We begin with an 84-residue minibinder whose three helices lie against a largely helical phage protein.

The target sequence: MTIAIQEKEYKVRQIHGGDLFSVVRILKKSKFKVDINLLKDLMMGVRNKEGATQADVLAAQETFGYDIIMKFIFGLEEAEQEFFEFVAGLLVHEDENGKKTSPDWETIRTLNLEELVKLFTAIKDSEVGLVKLFSNAVNLMK

The starting binder: NEEEEEEEIKEALLNVLEKSLELMEMMNKKEKISLEEFFEYLESLSKLLERLEKKDDERAEIYKAIVILVIGAMAFDVYEYNKQ

Backbone model:
């Protein structure tokens, strides 16, 4: 639940409903879109293959996963700063006096690949809780 | 009618979230994902996204954001799963 960045340890704070609205704003500015046609093509390919195997499932998942990841990264081009500001705001360091700070968004932007993987792994550890949070939020909406 | 359609979309979203959770847990445990489970997930996702793209209101925007976040999180799971 903690990550070290530039010799400070940060905790990933709990995500709340307000964070969802921040993400909506980022996605709208970035114009991120899922390629529904790619998804349909992958589904058709699996359906049409006689004797489809686990390897075919894995190949389809990998193709879809890479497309999502690449489009997510490209989609953030117009909202890059807003996205990294959001990510930085999830990381909280509390000093011995109780003062809370977050890293600068450019610090997050300049992390190398290994550091980024560690960061997203730390955030990912709460992903099951996020899905449950979203399910609860949807159930409360009329 | 419009009220029935919104309930159908809400139910479809909850089903996608439930299936997403199941798949995330299977990938984290390095379990094999059956062809049927993968197919059902993608079909549910495709239908939900098509319905959401037709709507132009704030609720649909929130639902789309939730779906996109879950897909994004799933993509990291798939990446880690396929490295093995």
């Amino acid at each position: 639940m903690t990550i070290a960045i530039q010799e400070k340890e940060y905790k990933v704070r709990q995500i709340h409903g307000g964070d969802l609205f921040s993400v909506v704003r980022i996605l709208k500015k970035s114009k991120f879109k899922v390629d529904i046609n790619l998804l349909k093509d992958l589904m058709m390919g699996v359906r049409n293959k006689e004797g489809a195997t686990q390897a075919d499932v894995l190949a389809a998942q990998e193709t879809f996963g890479y497309d999502i990841i690449m489009k997510f990264i490209f989609g953030l081009e117009e909202a890059e700063q807003e996205f990294f500001e959001f990510v930085a705001g999830l990381l909280v360091h509390e000093d011995e006096n109780g003062k809370k700070t977050s890293p600068d968004w450019e610090t997050i932007r300049t992390l190398n690949l290994e550091e980024l993987v560690k960061l997203f792994t730390a955030i990912k550890d709460s992903e099951v809780g996020l899905v449950k949070l979203f399910s609860n939020a949807v159930n409360l909406m009329k | 009618n419009e009220e029935e359609e919104e309930e159908e979309i809400k139910e479809a979203l909850l089903n996608v979230l439930e299936k997403s959770l199941e798949l995330m847990e299977m990938m984290n445990k390095k379990e094999k994902i059956s062809l049927e489970e993968f197919f059902e997930y993608l079909e549910s996702l495709s239908k939900l996204l098509e319905r959401l793209e037709k709507k132009d209101d704030e609720r649909a925007e929130i639902y789309k954001a939730i779906v996109i976040l879950v897909i994004g999180a799933m993509a990291f799971d798939v990446y880690e799963y396929n490295k093995q």

Every structure and binding outcome here comes from prediction, and nothing has been measured.

The binder's first helix lays a row of leucines along the target from Val128 to Asn139. Its second helix covers target Met43, Val46 and Val57 and forms salt bridges with Lys40 and Arg47. Its third reaches hydrophobic target residues including Leu20, Phe32 and Phe134. We build each new design on the best design so far and compare the two.

## Design 1: Arg59Asp

Following Arg59Asp, in the third helix, the complex is predicted to be about equally stable. Arginine touches target Met141 and Lys142 and hydrogen-bonds to the backbone of Lys142. The shorter aspartate keeps only Met141, so that bond appears dispensable. We stay with arginine.

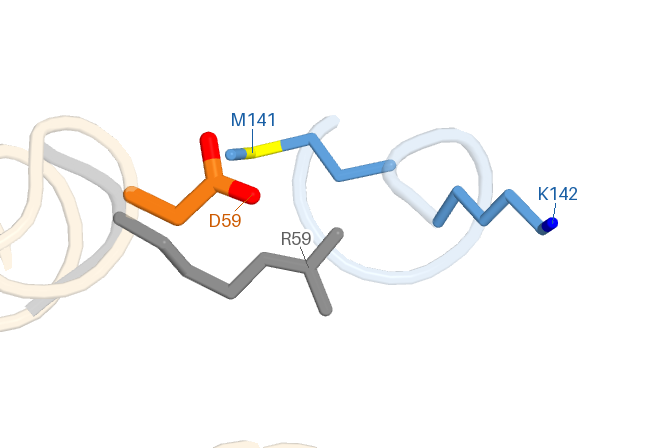
Arg59Asp, with the old side chain in gray, the new one in orange, and target Met141 and Lys142 in blue. Only one of the repeated predictions is pictured each time, with dashes for its possible hydrogen bonds; the discussion ignores those that don't recur across predictions.

## Design 2: Ile68Leu

For Ile68Leu, the computed effect on binding is essentially nil. This third-helix side chain keeps target Phe32 and trades Leu27 for Val34, while binder Arg59 and Val70 lose contacts. One hydrophobic arrangement seems as good as the other, and isoleucine stays.

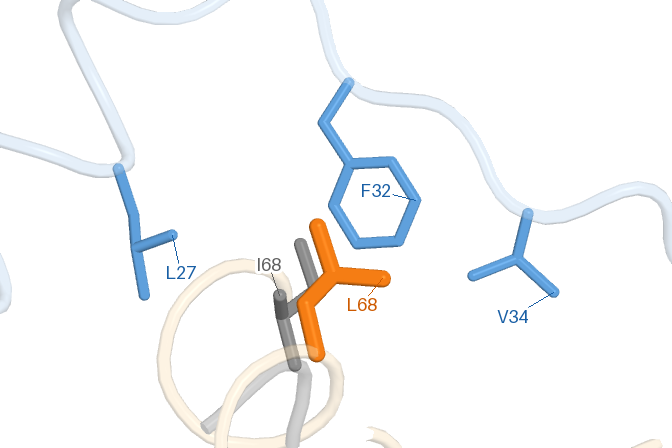
Ile68Leu beside target Leu27, Phe32 and Val34.

## Design 3: Tyr63Trp and Ala75Val

Following Tyr63Trp and Ala75Val, the binder is expected to bind more weakly. In the third helix, Tyr63 rests on target Val138 and Met141, and Ala75 on Gly65 and Ile68. Both replacements add bulk, but the variant cannot be placed reliably, so we cannot blame either one. We keep neither.

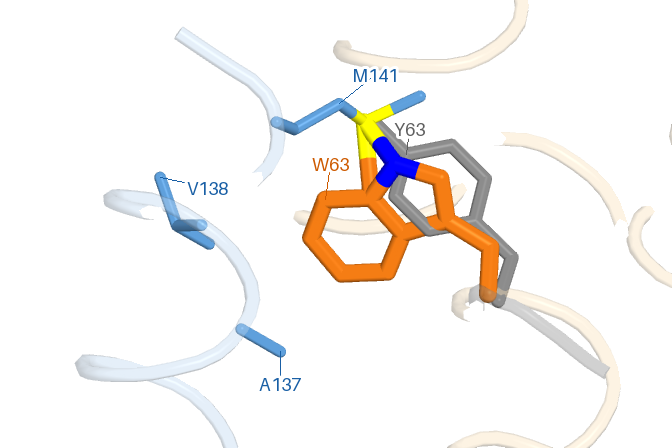
Tyr63Trp with target Ala137, Val138 and Met141.

## Design 4: Met24Phe and Ile33Val

With Met24Phe and Ile33Val, predicted affinity roughly stays put. In the first helix, phenylalanine keeps methionine's contact with target Val131 and adds Glu127. In the loop, position 33 loses its backbone hydrogen bond to target Gln54, and elsewhere the salt bridge to target Lys40 goes. Gains and losses may cancel, and neither mutation is retained.

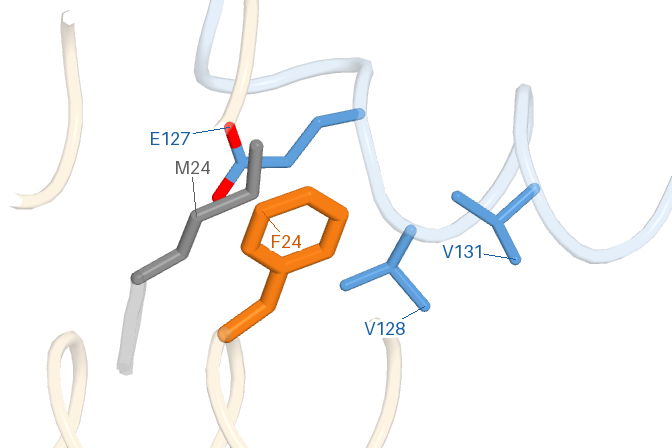
Met24Phe near target Glu127, Val128 and Val131.

## Design 5: Leu17Trp and Phe39Tyr

Modelled affinity after Leu17Trp and Phe39Tyr stands below that of the best design so far. Binder Leu17 lies against target Phe134 and Ser135, and binder Phe39 against Arg47. Tryptophan may be too large here, though without a dependable pose we cannot separate that from tyrosine's added hydroxyl. Both are dropped.

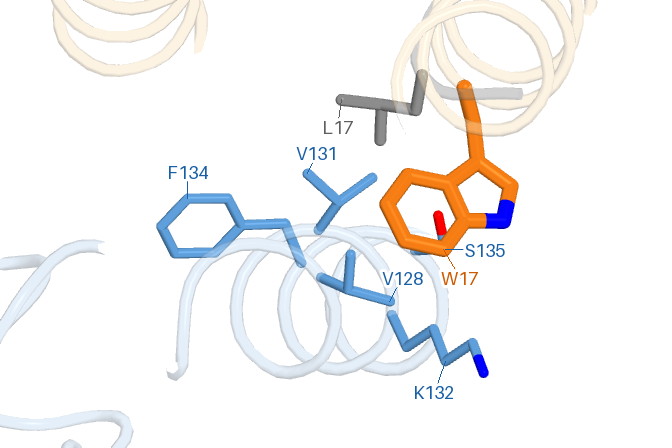
Leu17Trp laid onto the earlier pose, near target Val131, Phe134 and Ser135.

## Design 6: Met24Glu and Leu45Met

Following Met24Glu and Leu45Met, the modelled complex is less stable. Binder Met24 covers target Val131, while Leu45, in the second helix, grazes target Leu39 and Phe64. A charge beside valine could be costly, as could reshaping position 45, but the new contacts are uncertain. We discard the pair.

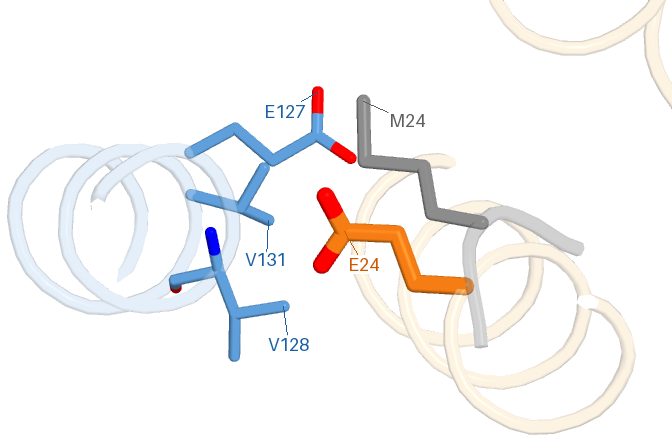
Met24Glu laid onto the earlier pose, beside target Glu127, Val128 and Val131.

## Design 7: Leu35Arg

The predicted effect of Leu35Arg on binding is about neutral. At the start of the second helix, arginine meets target Val46 and Val57 just as leucine does, presumably through the flexible hydrocarbon part of its side chain. Leucine remains.

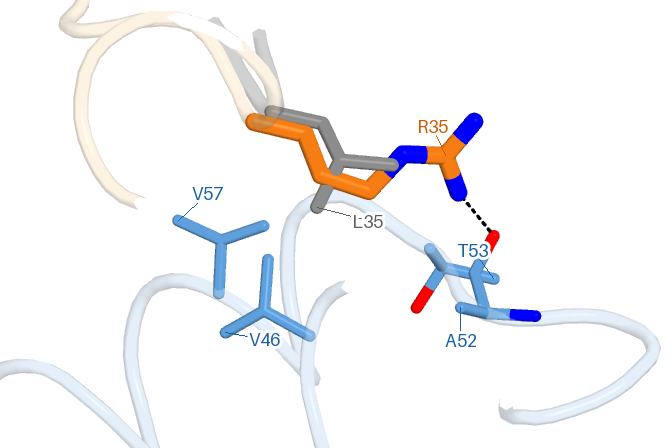
Leu35Arg among target Val46, Ala52, Thr53 and Val57.

## Design 8: Leu17Phe and Tyr79Phe

Following Leu17Phe and Tyr79Phe, the binder is predicted to hold the target more weakly. Another ring replaces the leucine beside target Phe134, and binder Tyr79, which skims target Tyr66 and Ile69, loses its hydroxyl. Crowding at 17 is again plausible, but we have neither a trustworthy pose nor a single mutation to confirm it. Neither goes forward.

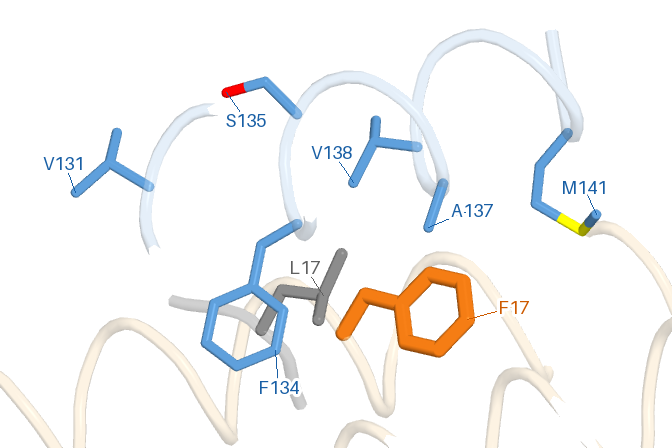
Leu17Phe with target Phe134, Ser135 and Val138.

## Design 9: Leu42Met and Ile66Leu

With Leu42Met and Ile66Leu, affinity is expected to increase. In the second helix, methionine keeps target Met43 and also reaches Leu39. In the third, position 66 keeps target Phe134 but lets go of Leu20, while first-helix contacts shift toward target Met141. The longer reach at 42 may help, though the mutations share the credit. We carry both forward.

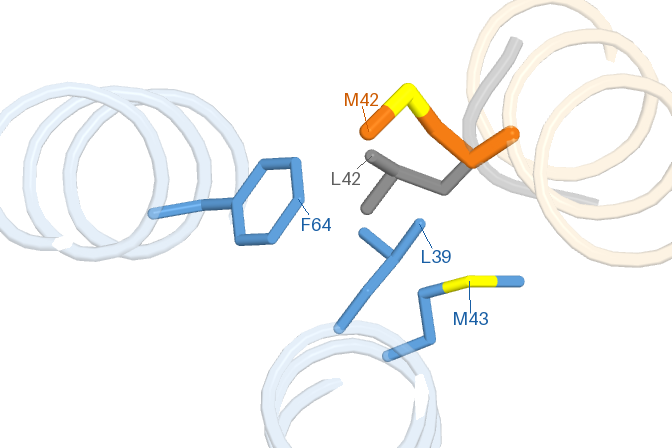
Leu42Met beside target Leu39, Met43 and Phe64.

## Design 10: Phe39Leu, Met42Phe and Ala75Ile

Computed affinity after Phe39Leu, Met42Phe and Ala75Ile stands above that of the best design so far. Binder position 39 keeps target Val46 and Arg47 and exchanges Met43 for Val57. The new ring at 42 holds target Leu39 and Met43 and adds Gln61. Where Ala75 now scarcely reaches target Gly65, isoleucine settles against Gly65 and Ile68.

Glycine has no side chain, so it can leave a hollow for a partner to fill. Better filling may explain the gain, although no mutation is isolated. All three are kept.

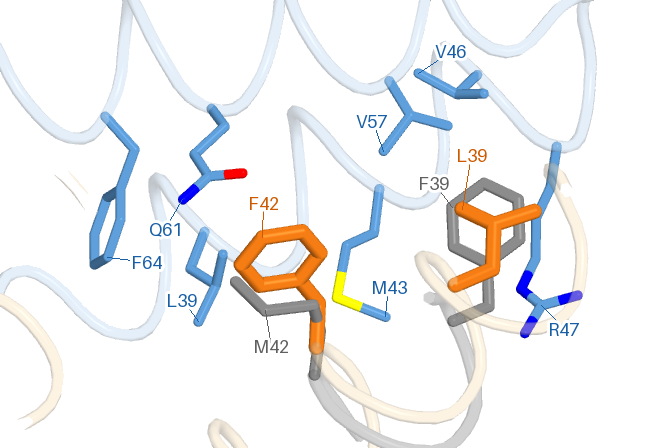
Phe39Leu and Met42Phe with target Leu39, Met43, Val46, Arg47, Val57 and Gln61.

## Design 11: Leu35Phe

Following Leu35Phe, the complex is predicted to be far less stable. Leucine sits against target Ala52 and Val57, and the variant finds no reliable placement. Since the long arginine is tolerated in an earlier design, the trouble may be the ring's rigid width. We keep leucine.

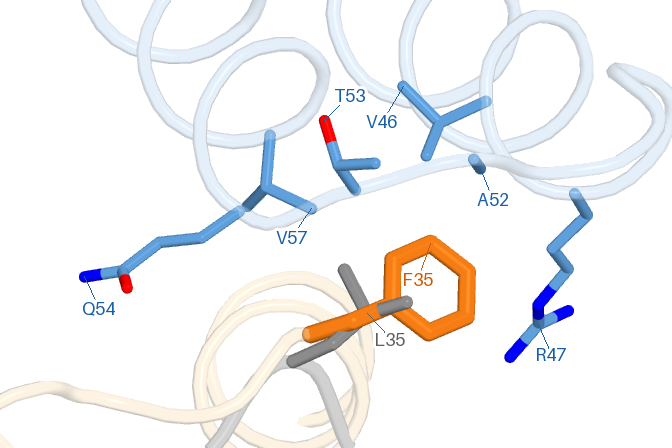
Leu35Phe near target Val46, Ala52, Thr53 and Val57.

## Design 12: Glu36Tyr, Glu50Gly and Asn82Val

Together, Glu36Tyr, Glu50Gly and Asn82Val have a strongly unfavorable computed effect on binding. Binder Glu36 only brushes target Arg47, but Glu50 forms a salt bridge with target Lys40, and Asn82 hydrogen-bonds to target Glu62. The new pose is unclear, yet glycine and valine cannot supply those side-chain bonds, and glycine may also loosen the helix. None is retained.

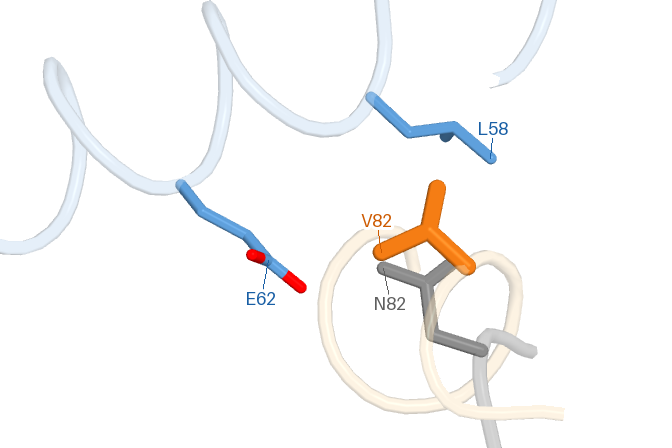
Asn82Val laid onto the earlier pose, beside target Leu58 and Glu62.

## Design 13: Leu45Val

Following Leu45Val, the binder is expected to bind far more weakly. Leucine makes only a glancing contact with target Leu39, and the variant's placement is uncertain, so contacts do not explain the loss. Perhaps the shorter, beta-branched valine supports the second helix poorly. Leucine stays.

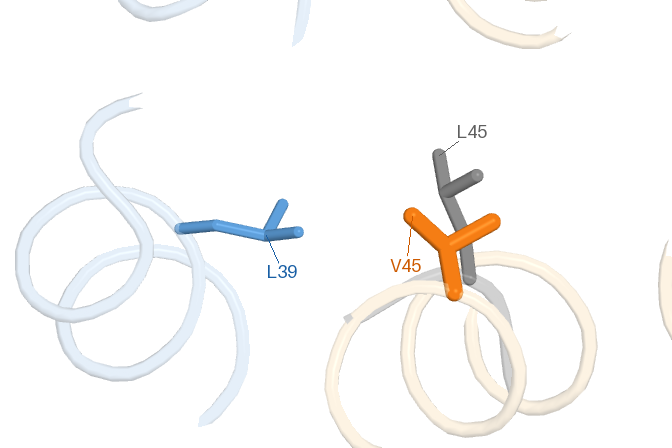
Leu45Val next to target Leu39.

## Design 14: Lys32Asn

With Lys32Asn, predicted affinity rises. Both versions of this loop residue hardly reach target Gln54, so local contacts offer no explanation. Farther away, binder Leu14 gains target Met141 and binder Ile62 gains target Leu20, suggesting a small change in seating. We adopt asparagine.

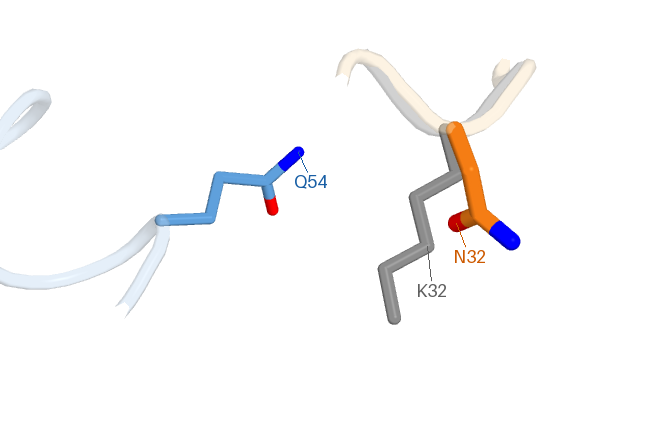
Lys32Asn next to target Gln54.

## Design 15: Leu35Val and Tyr63Ile

Modelled affinity after Leu35Val and Tyr63Ile stands above that of the best design so far. Valine keeps target Ala52 and Val57 and adds Thr53. Position 63 by now has no consistent target contact as either residue. Elsewhere, binder Lys10 gains a hydrogen bond to the backbone of target Met141, and binder Leu17 gains Phe134, while some other contacts lapse. A compact residue at 35 may suit the target's loop, but Ile63 could act indirectly. Both go forward.

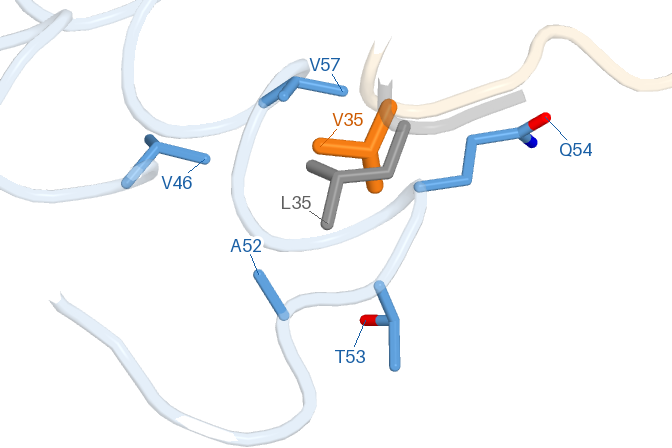
Leu35Val among target Ala52, Thr53 and Val57.

## Design 16: Leu17Thr and Ile62Val

Following Leu17Thr and Ile62Val, the computed complex is far less stable. Valine preserves isoleucine's contacts with target Leu20 and Phe21. Threonine keeps target Phe134 but loses Val138, and the first helix rearranges its contacts, giving up Lys10's hydrogen bond. That points toward the smaller, polar threonine without clearing valine. We drop both.

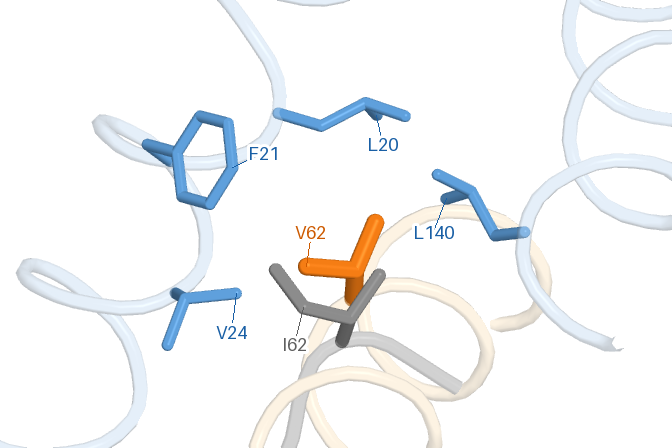
Ile62Val with target Leu20, Phe21, Val24 and Leu140.

## Design 17: Leu14Gln, Glu53Pro and Phe76Glu

For Leu14Gln, Glu53Pro and Phe76Glu, the predicted effect on binding is strongly unfavorable. Binder Leu14 covers target Val138 and Met141, Phe76 leans on target Lys124, and Glu53 just grazes target Ile36. No dependable pose emerges. Making hydrophobic contacts polar could hurt, and so could proline in the second helix. None is kept.

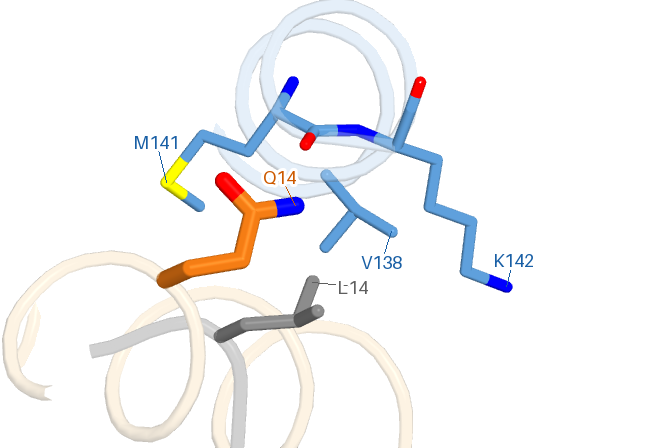
Leu14Gln laid onto the earlier pose, near target Val138, Met141 and Lys142.

## What the predictions favor

Design 15 is the best overall, with a confidently modelled interface and far better predicted binding than the start. Its net mutations are Lys32Asn, Leu35Val, Phe39Leu, Leu42Phe, Tyr63Ile, Ile66Leu and Ala75Ile.

Its sequence: NEEEEEEEIKEALLNVLEKSLELMEMMNKKENISVEEFLEYFESLSKLLERLEKKDDERAEIIKALVILVIGAMIFDVYEYNKQ

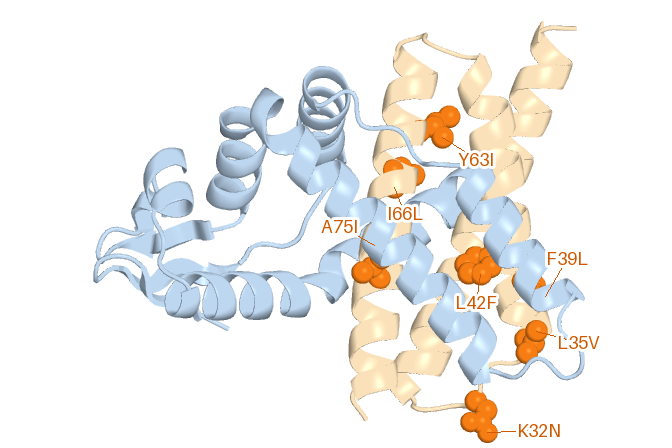
The final complex, with the target in pale blue, the binder in pale orange, and side chains that differ from the start as orange spheres.

The predictions favor fitted hydrophobic side chains on all three helices. On the first, leucines at 14, 17 and 21 cover the target from Val131 to Met141. On the second, compact Val35 and Leu39 meet target Val57, aromatic Phe42 lies on target Met43, and Leu45 now rests against target Leu39 and Phe64. On the third, Leu66 and Leu69 meet target Phe134, and Ile75 covers target Gly65.

Around these, binder glutamates 43, 50, 61 and 80 pair with target Arg47, Lys40, Lys28 and Lys124, and binder Asn82 hydrogen-bonds to target Glu62, though none of these bonds is tested alone. In the binder's loop, asparagine is favored over lysine at 32.

The clearest things to avoid are phenylalanine at 35 and valine at 45, each of which sharply lowers predicted binding by itself. More tentatively, because those mutations come in groups, the predictions favor keeping leucine at 17 over a ring or threonine, keeping 14, 24 and 76 hydrophobic, and leaving glycine and proline out of the second helix.